The target is the tRNA threonylcarbamoyladenosine biosynthesis protein TsaE from unclassified Candidatus Gracilibacteria.

Target sequence: MQKNEQIFEISDEKSLENIVPKLKKGDKIFFYGDLGAGKTTFIRAILRKFFDDEKIIVRSPTYTYYQEYGDATHGKVFHFDLYRLDDLENFYLIGGDEIIQNSESIALIEWPEILGDSVQPTKKIFISYDENSGKRIFRIEENQ

Starting nanobody binder, numbered sequentially rather than by an antibody scheme: EVQLVESGGGLVQAGGSLRLSCVASGITLGNGQQAWYRQPPGNERDWVATIIGGEERYADSVKGRFTVSRDNAKNTLYLQMNSLEPEDTATYYCWDAMNDIWGQGTLVTVSS

Modelled complex:
């Protein structure tokens, strides 16, 4: 399986809109990075651009496990935060497998570790903060 | 060259203990995100434990029995496995999130 990779260095939040990946139906995007690295902020930029709606409120669904976004034109996007789930069975219990298996849905997944090999991402996004430069580093990998 | 090398696997009786090591070279583990996964024979890889910064997370099936840790001076990730059960039989892999690299795995067999 061939990977394509892009790396961006970002110093301010406004620049995020310039690096937002295009979403397509069936995308399963895994987000990696420390707490506070900028995963949810980037997901907010992604959702706002995809739905063309700067007023979308996005926060990590840590206690609800996922949040659905959608409209009649763009379809549905699900933002998962799996930090508080401790096994794959709990992911099934919240209906996560039904969402993932639907070829029309898009899933943006923070803390995807519990999924193991059960879900194959179409993209991986790695976010880190470089204390020396004060910049955030975004590495976006696409699985073809 | 960047690699992760696991060691410490072997055959152990149920109730026993093992400590797995994962030595990193070409990268620094630091306070980054690393995890242990396991692949039971004929099955997919399952998540076991994650360490990130000073925090640890565990799969429900191993809580209270397994402990993940990191020794930055040795650039090594550890998994201490206690009270082993036959269901823990698997090839264990370490993984570094930021570089998205996997070790080659170390086999753990727990006999009844």
């Amino acid at each position: 399986m061939q990977k394509n990779e892009q790396i961006f260095e970002i110093s301010d939040e406004k620049s995020l809109e310039n690096i937002v990946p295009k979403l397509k139906k069936g995308d399963k995007i895994f987000f990696y990075g420390d707490l506070g690295a900028g995963k949810t902020t980037f997901i907010r930029a992604i959702l706002r651009k995809f739905f063309d709606d700067e007023k979308i409120i996005v926060r990590s669904p840590t206690y609800t496990y996922y949040q659905e976004y959608g409209d009649a034109t763009h379809g549905k996007v699900f933002h998962f935060d799996l930090y508080r789930l401790d096994d794959l069975e709990n992911f099934y219990l919240i209906g996560g497998d039904e969402i993932i298996q639907n070829s029309e849905s898009i899933a943006l997944i923070e803390w995807p570790e519990i999924l193991g090999d059960s879900v194959q991402p179409t993209k991986k996004i790695f976010i880190s903060y470089d204390e020396n430069s004060g910049k955030r580093i975004f590495r976006i990998e696409e699985n073809q | 060259e960047v690699q992760l090398v696991e060691s410490g696997g072997g055959l152990v009786q149920a109730g026993g203990s093992l400590r797995l090591s994962c030595v990193a070279s070409g990268i620094t583990l630091g306070n980054g995100q690393q995890a242990w996964y396991r692949q039971p024979p004929g099955n997919e890889r399952d998540w076991v434990a994650t360490i990130i910064g000073g925090e640890e997370r565990y799969a429900d099936s191993v809580k209270g029995r397994f402990t993940v840790s990191r020794d930055n001076a040795k650039n090594t990730l550890y998994l201490q496995m206690n009270s082993l059960e036959p269901e823990d039989t698997a090839t264990y892999y370490c993984w570094d999130a930021m570089n998205d690299i996997w070790g080659q795995g170390t086999l753990v067999t727990v006999s009844s």

All structures and outcomes here are computed rather than measured, and real binding may differ.

Problem: If the binder's R57L variant were made, would it lose grip on the target?

Solution: Yes, its predicted grip would loosen greatly. Arg57, in CDR2, lies against target Tyr83 and hydrogen bonds to its backbone. A leucine side chain cannot donate that bond, which may be why the variant has no reliable placement on the target. The starting design remains the parent, the best so far and the basis for the next replacement.

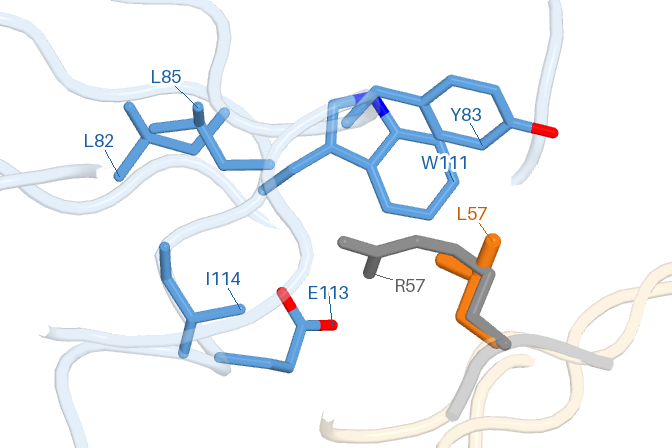
R57L near target Tyr83, Trp111 and Glu113, with the old side chain gray, the new one orange and target residues blue. These views use one predicted model apiece and draw its polar contacts as dashes; the description keeps to bonds found in a majority of the models.

Problem: For my report I need a short answer: what is the expected effect of R57I on binding?

Solution: It is expected to diminish binding sharply. Isoleucine branches closer to the backbone than leucine but is equally unable to supply arginine's hydrogen bond to target Tyr83. The binder's position is again uncertain, and the parent stays.

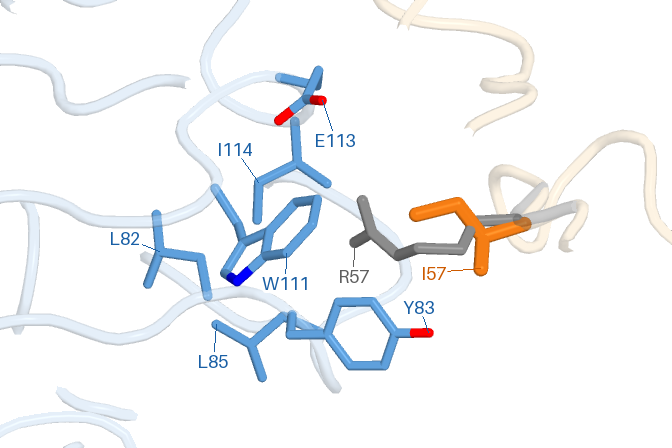
R57I, overlaid on the parent's pose, near target Tyr83, Trp111 and Glu113.

Problem: Tell me whether Y58I together with A59Y affects how the binder binds.

Solution: It seems to: predicted binding improves, and this variant becomes the parent. In CDR2, position 58 only grazes target Asp86 before and after. Ala59 did likewise, but Tyr59 reaches across target Asp86, Asp87, Leu88 and Ile114 and hydrogen bonds to the Leu88 backbone. Binder Glu44 loses its hydrogen bond to target Ser118. The broader contact may help, but the two replacements arrive together, so neither can take sole credit.

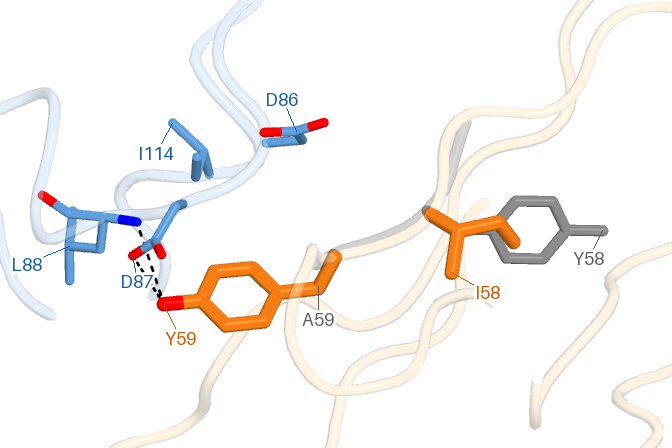
Y58I and A59Y beside target Asp86, Asp87, Leu88 and Ile114.

Problem: Give me a call on N99I: keep, cut, or indifferent?

Solution: Cut; modelled binding worsens greatly. Asn99, in CDR3, has only a glancing contact with target Arg139, yet with isoleucine there the binder cannot be placed with confidence. So small a contact does not explain the loss.

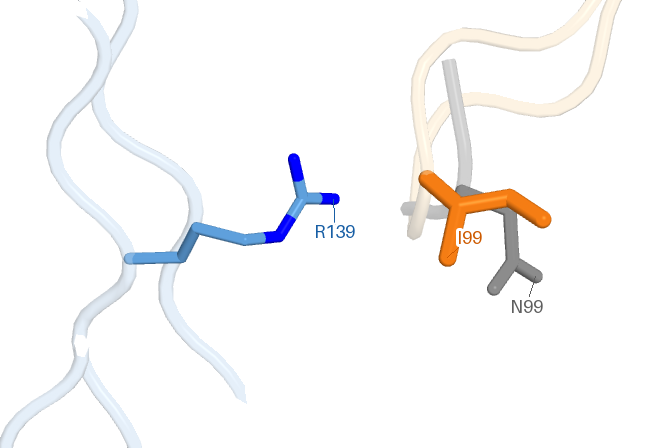
N99I, overlaid on the parent's pose, beside target Arg139.

Problem: Would the R57Y variant lose grip on the target?

Solution: Yes, its grip is predicted to loosen severely. In this parent, binder Arg57 rests against target Tyr83, hydrogen bonds to the Leu82 and Tyr83 backbones and forms a salt bridge with Glu113. Tyrosine offers a ring and a hydroxyl but no positive charge, apparently a poor substitute. No dependable complex emerges, and arginine stays.

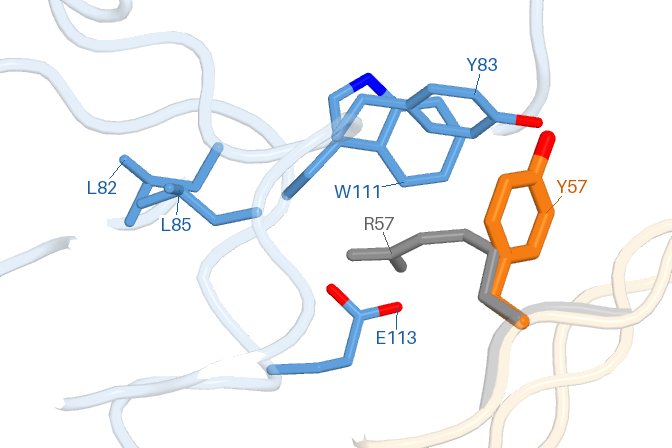
R57Y, overlaid on the parent's pose, near target Leu82, Tyr83 and Glu113.

Problem: A short answer, if you would be so kind: what is the expected effect of T50N?

Solution: It is expected to diminish binding, so Thr50 stays in CDR2. Threonine and asparagine both just brush target Glu113, and the contacts leave the difference unexplained.

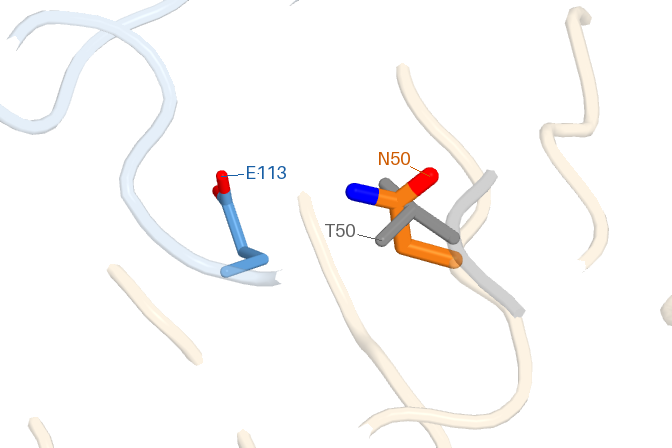
T50N beside target Glu113.

Problem: Tell me whether R57V affects binding to the target.

Solution: It seems to: computed binding weakens greatly, and the parent is retained. Short, nonpolar valine can reproduce neither arginine's hydrogen bonds to the target backbone at Leu82 and Tyr83 nor its salt bridge with Glu113. That plausibly explains why no convincing arrangement is found.

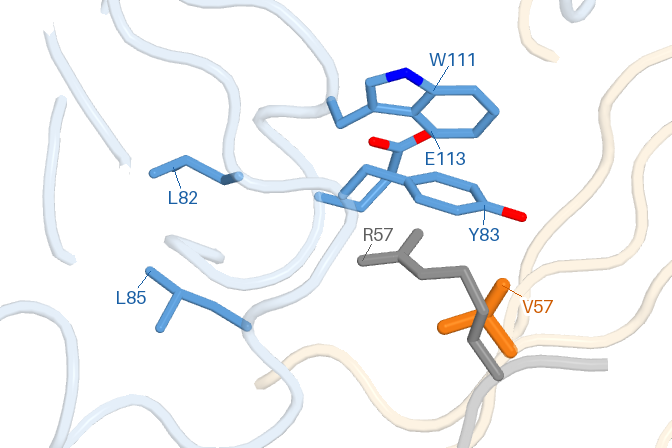
R57V near target Leu82, Tyr83 and Glu113.

Problem: What is your call on Q33M: keep, cut, or indifferent?

Solution: Keep; predicted binding improves, making this the parent. In CDR1, Gln33 hydrogen bonded to target Glu113, whereas Met33 nestles against both Tyr32 and Glu113. Binder Thr50 now supplies a hydrogen bond to that glutamate, so the flexible, nonpolar methionine may add contact at little polar cost. Elsewhere, binder Arg57 takes over from Ile52 against target Trp111, and binder Trp95 reaches target Phe126. Binder Tyr59 and Asp60 ease away from target Asp86 and Asp87, respectively.

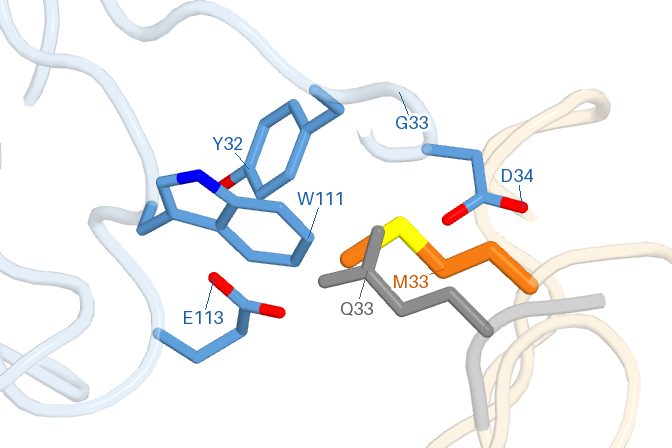
Q33M among target Tyr32, Gly33, Asp34, Trp111 and Glu113.

Problem: If R57L were made in the parent carrying Met33, would it lose grip?

Solution: Yes, the modelled grip would be far looser, so the variant is dropped. Binder Arg57 here touches target Tyr83 and Trp111, bonds to the Tyr83 backbone and pairs with Glu113. With leucine the binding arrangement is unresolved, suggesting that nonpolar contact alone is not enough.

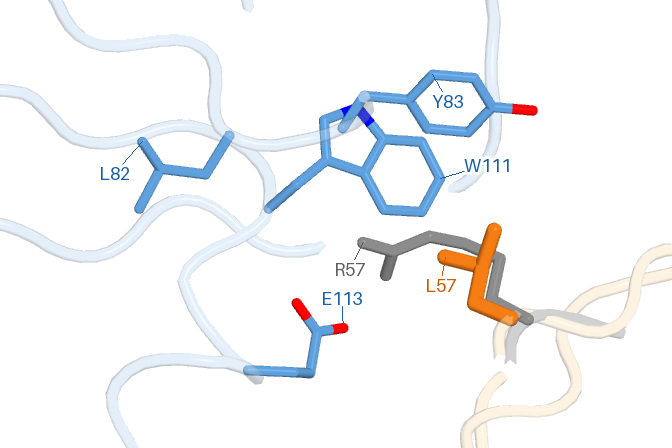
R57L near target Leu82, Tyr83, Trp111 and Glu113.

Problem: For my report, what is the expected effect of R57K combined with A97F?

Solution: The pair is expected to diminish binding greatly, and neither is kept. Lysine preserves the charge that pairs with target Glu113 but lacks arginine's flat, multiply hydrogen bonding tip. In CDR3, phenylalanine adds bulk where Ala97 meets target Phe126. The complex is too uncertain to interpret, and either replacement could be responsible.

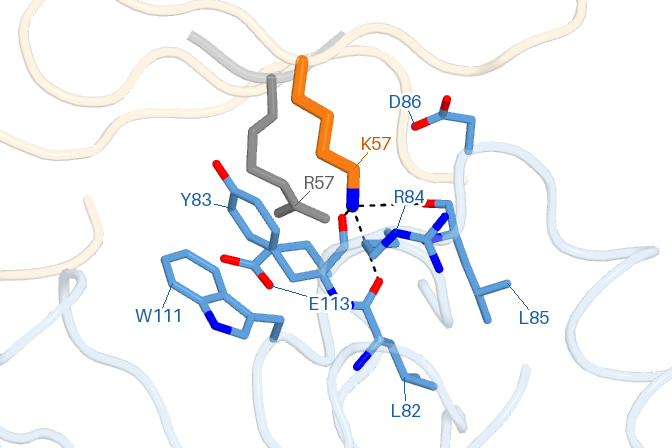
R57K near target Tyr83, Trp111 and Glu113.

Problem: Tell me whether R57D affects how the binder binds the target.

Solution: It seems to: predicted binding is much weaker, and the parent stands. Aspartate is probably too short to span target Tyr83 and Trp111 as arginine does, and its negative charge would tend to repel Glu113. No trustworthy placement results.

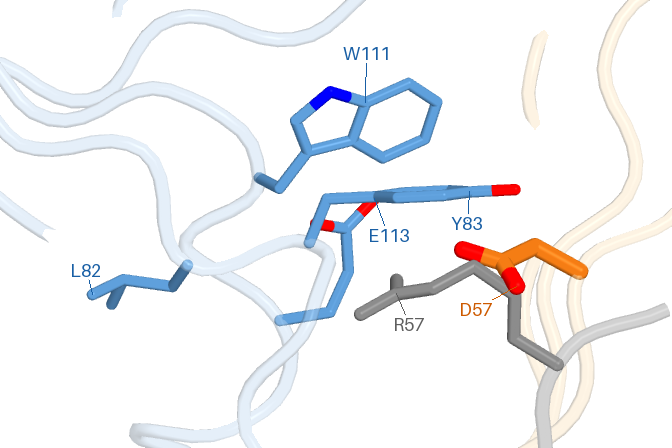
R57D near target Leu82, Tyr83, Trp111 and Glu113.

Problem: Give me a call on Y59D: keep, cut, or indifferent?

Solution: Cut; computed binding worsens. Binder Tyr59 leans on target Asp87 and Ile114 and bonds to the Leu88 backbone, while Asp59 merely skims Asp86 and Asp87. Binder Asp60 gains contact with target Asp87, but binder Thr50 loses its bond to target Glu113. The cost could come from the missing ring or from adding an acid beside an acidic loop.

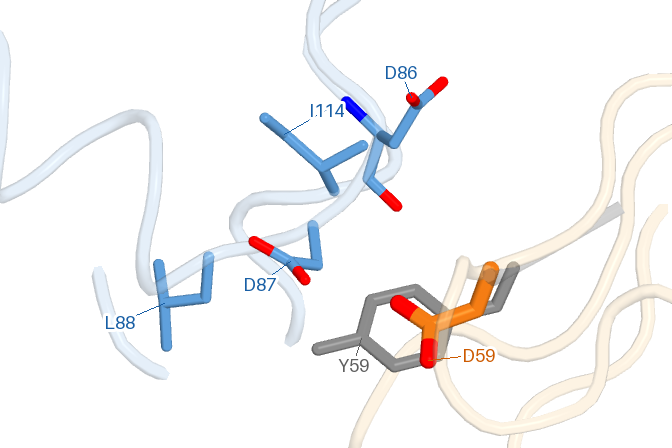
Y59D beside target Asp86, Asp87, Leu88 and Ile114.

Problem: If the A97I variant were made, would it lose grip on the target?

Solution: No, its predicted grip would tighten, and it becomes the parent. Binder Ala97 touched target Phe126; the larger Ile97 instead sits against Tyr32 and Glu113. Binder Met33 leaves those two residues for target Gly33 and Asp34. Binder Tyr37 gains a hydrogen bond to the backbone of target Glu113, while binder Thr50 loses its bond to that residue. Isoleucine may fill this space better, letting methionine cover the adjoining loop.

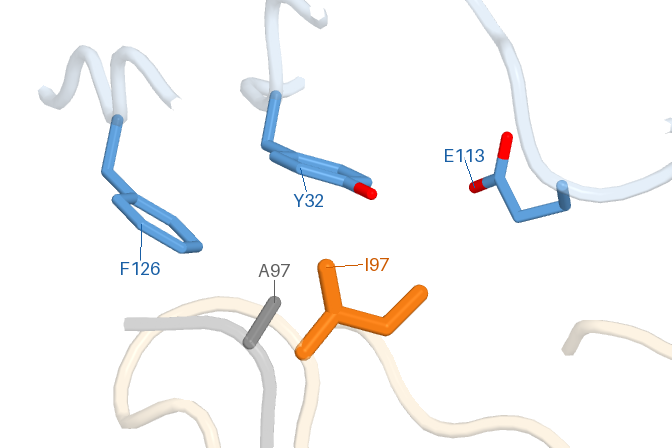
A97I among target Tyr32, Glu113 and Phe126.

Problem: Briefly, if you would, what is the expected effect of R57L together with I97Y?

Solution: They are expected to diminish binding sharply, so both are discarded. Leucine cannot make arginine's polar links to target Tyr83 and Glu113, and tyrosine may crowd the spot Ile97 fills beside target Tyr32. The binder's placement is doubtful. Since R57L alone was very damaging in earlier parents, this says little about Tyr97.

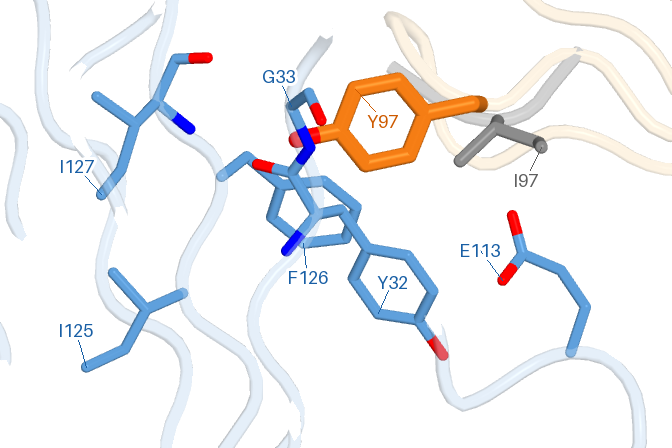
I97Y, overlaid on the parent's pose, near target Tyr32, Glu113 and Phe126.

Problem: Tell me whether Y59N affects binding.

Solution: It doesn't appear to: predicted binding is about the same, and the parent keeps Tyr59. That tyrosine covers target Asp86, Asp87, Leu88 and Ile114, hydrogen bonding to Asp87 and the Leu88 backbone, whereas asparagine hardly reaches the two aspartates. Binder Glu44 regains its bond to target Ser118, and binder Lys63 sits less closely against target Asp86. The ring thus looks dispensable here, which points to charge as the trouble with Y59D, although that variant had a different parent.

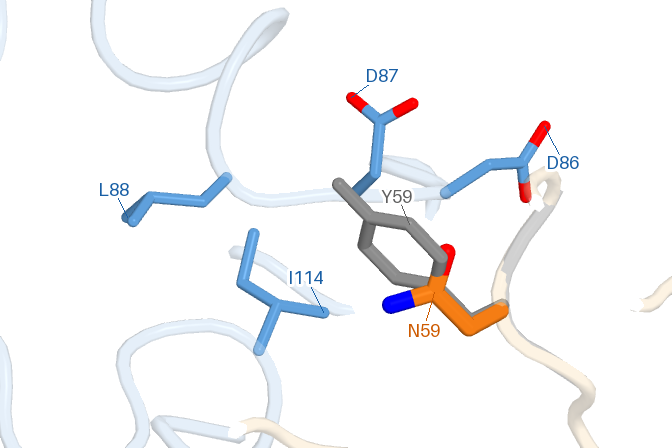
Y59N beside target Asp86, Asp87, Leu88 and Ile114.

Problem: Your call on W95F, please: keep, cut, or indifferent?

Solution: Cut; modelled binding worsens greatly. Trp95, in CDR3, presses against target Tyr32, but the smaller phenylalanine holds no consistent contact and the binder shifts. Binder Met33 moves from target Gly33 and Asp34 to Tyr32 and Phe126. At target Glu113, binder Thr50 regains a hydrogen bond and binder Tyr37 loses its close fit. Tryptophan's larger ring system may be what seats this part of the interface.

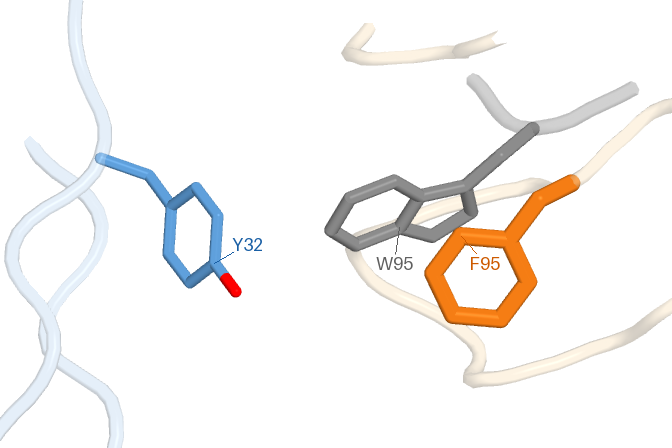
W95F beside target Tyr32.

Problem: Would the D100H variant lose grip on the target?

Solution: Yes, its predicted grip would loosen greatly, so Asp100 stays. This CDR3 aspartate forms salt bridges with target Lys3 and Lys124 and touches Phe126, though it lies near the like-charged Glu141. Histidine makes only a hydrogen bond to Lys124, and binder Tyr37 no longer rests against target Glu113. Losing the salt bridges probably outweighs any relief from repulsion.

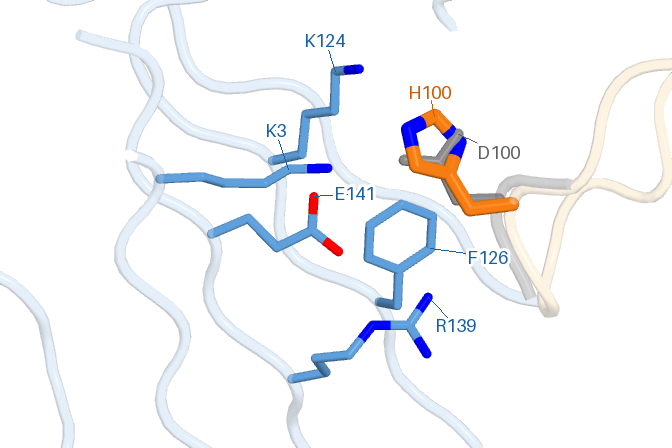
D100H among target Lys3, Lys124, Phe126, Arg139 and Glu141.

The best design overall carries Q33M, Y58I, A59Y and A97I. It is predicted to bind far better than the start, with a confidently modelled interface.

Final sequence: EVQLVESGGGLVQAGGSLRLSCVASGITLGNGMQAWYRQPPGNERDWVATIIGGEERIYDSVKGRFTVSRDNAKNTLYLQMNSLEPEDTATYYCWDIMNDIWGQGTLVTVSS

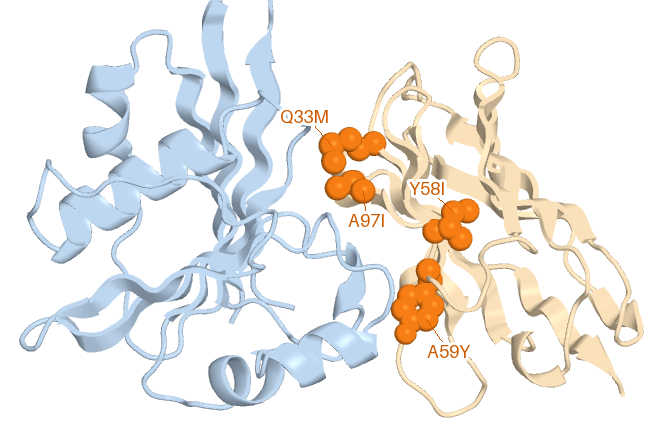
The whole final complex, with the target pale blue, the binder pale orange and side chains that differ from the start shown as orange spheres.

The predictions favor a binder that keeps Arg57 to link the target's Tyr83 backbone with Glu113, Trp95 to set a large aromatic ring against target Tyr32, and Asp100 to face target Lys3 and Lys124 with a negative charge. Around these they favor medium-sized nonpolar side chains: Ile97 beside target Tyr32 and Glu113, and Met33 over target Gly33, Asp34 and Trp111. Alongside Ile58, binder position 59 accepts neutral tyrosine or asparagine.

Other modelled contacts were never tested by replacement. Framework Arg45 and Lys63 pair with target Asp117 and Asp86, respectively, framework Tyr37 and Trp47 flank target Glu113, and binder Met98 lies across target Tyr32, Gly33, Phe126 and Ile127.

The predictions argue against replacing the binder's Arg57, shrinking its Trp95, removing the charge of its Asp100 or putting an acid at position 59. They also favor leaving its Thr50 and Asn99 in place, since even these lightly contacting residues prove sensitive to the replacements tried.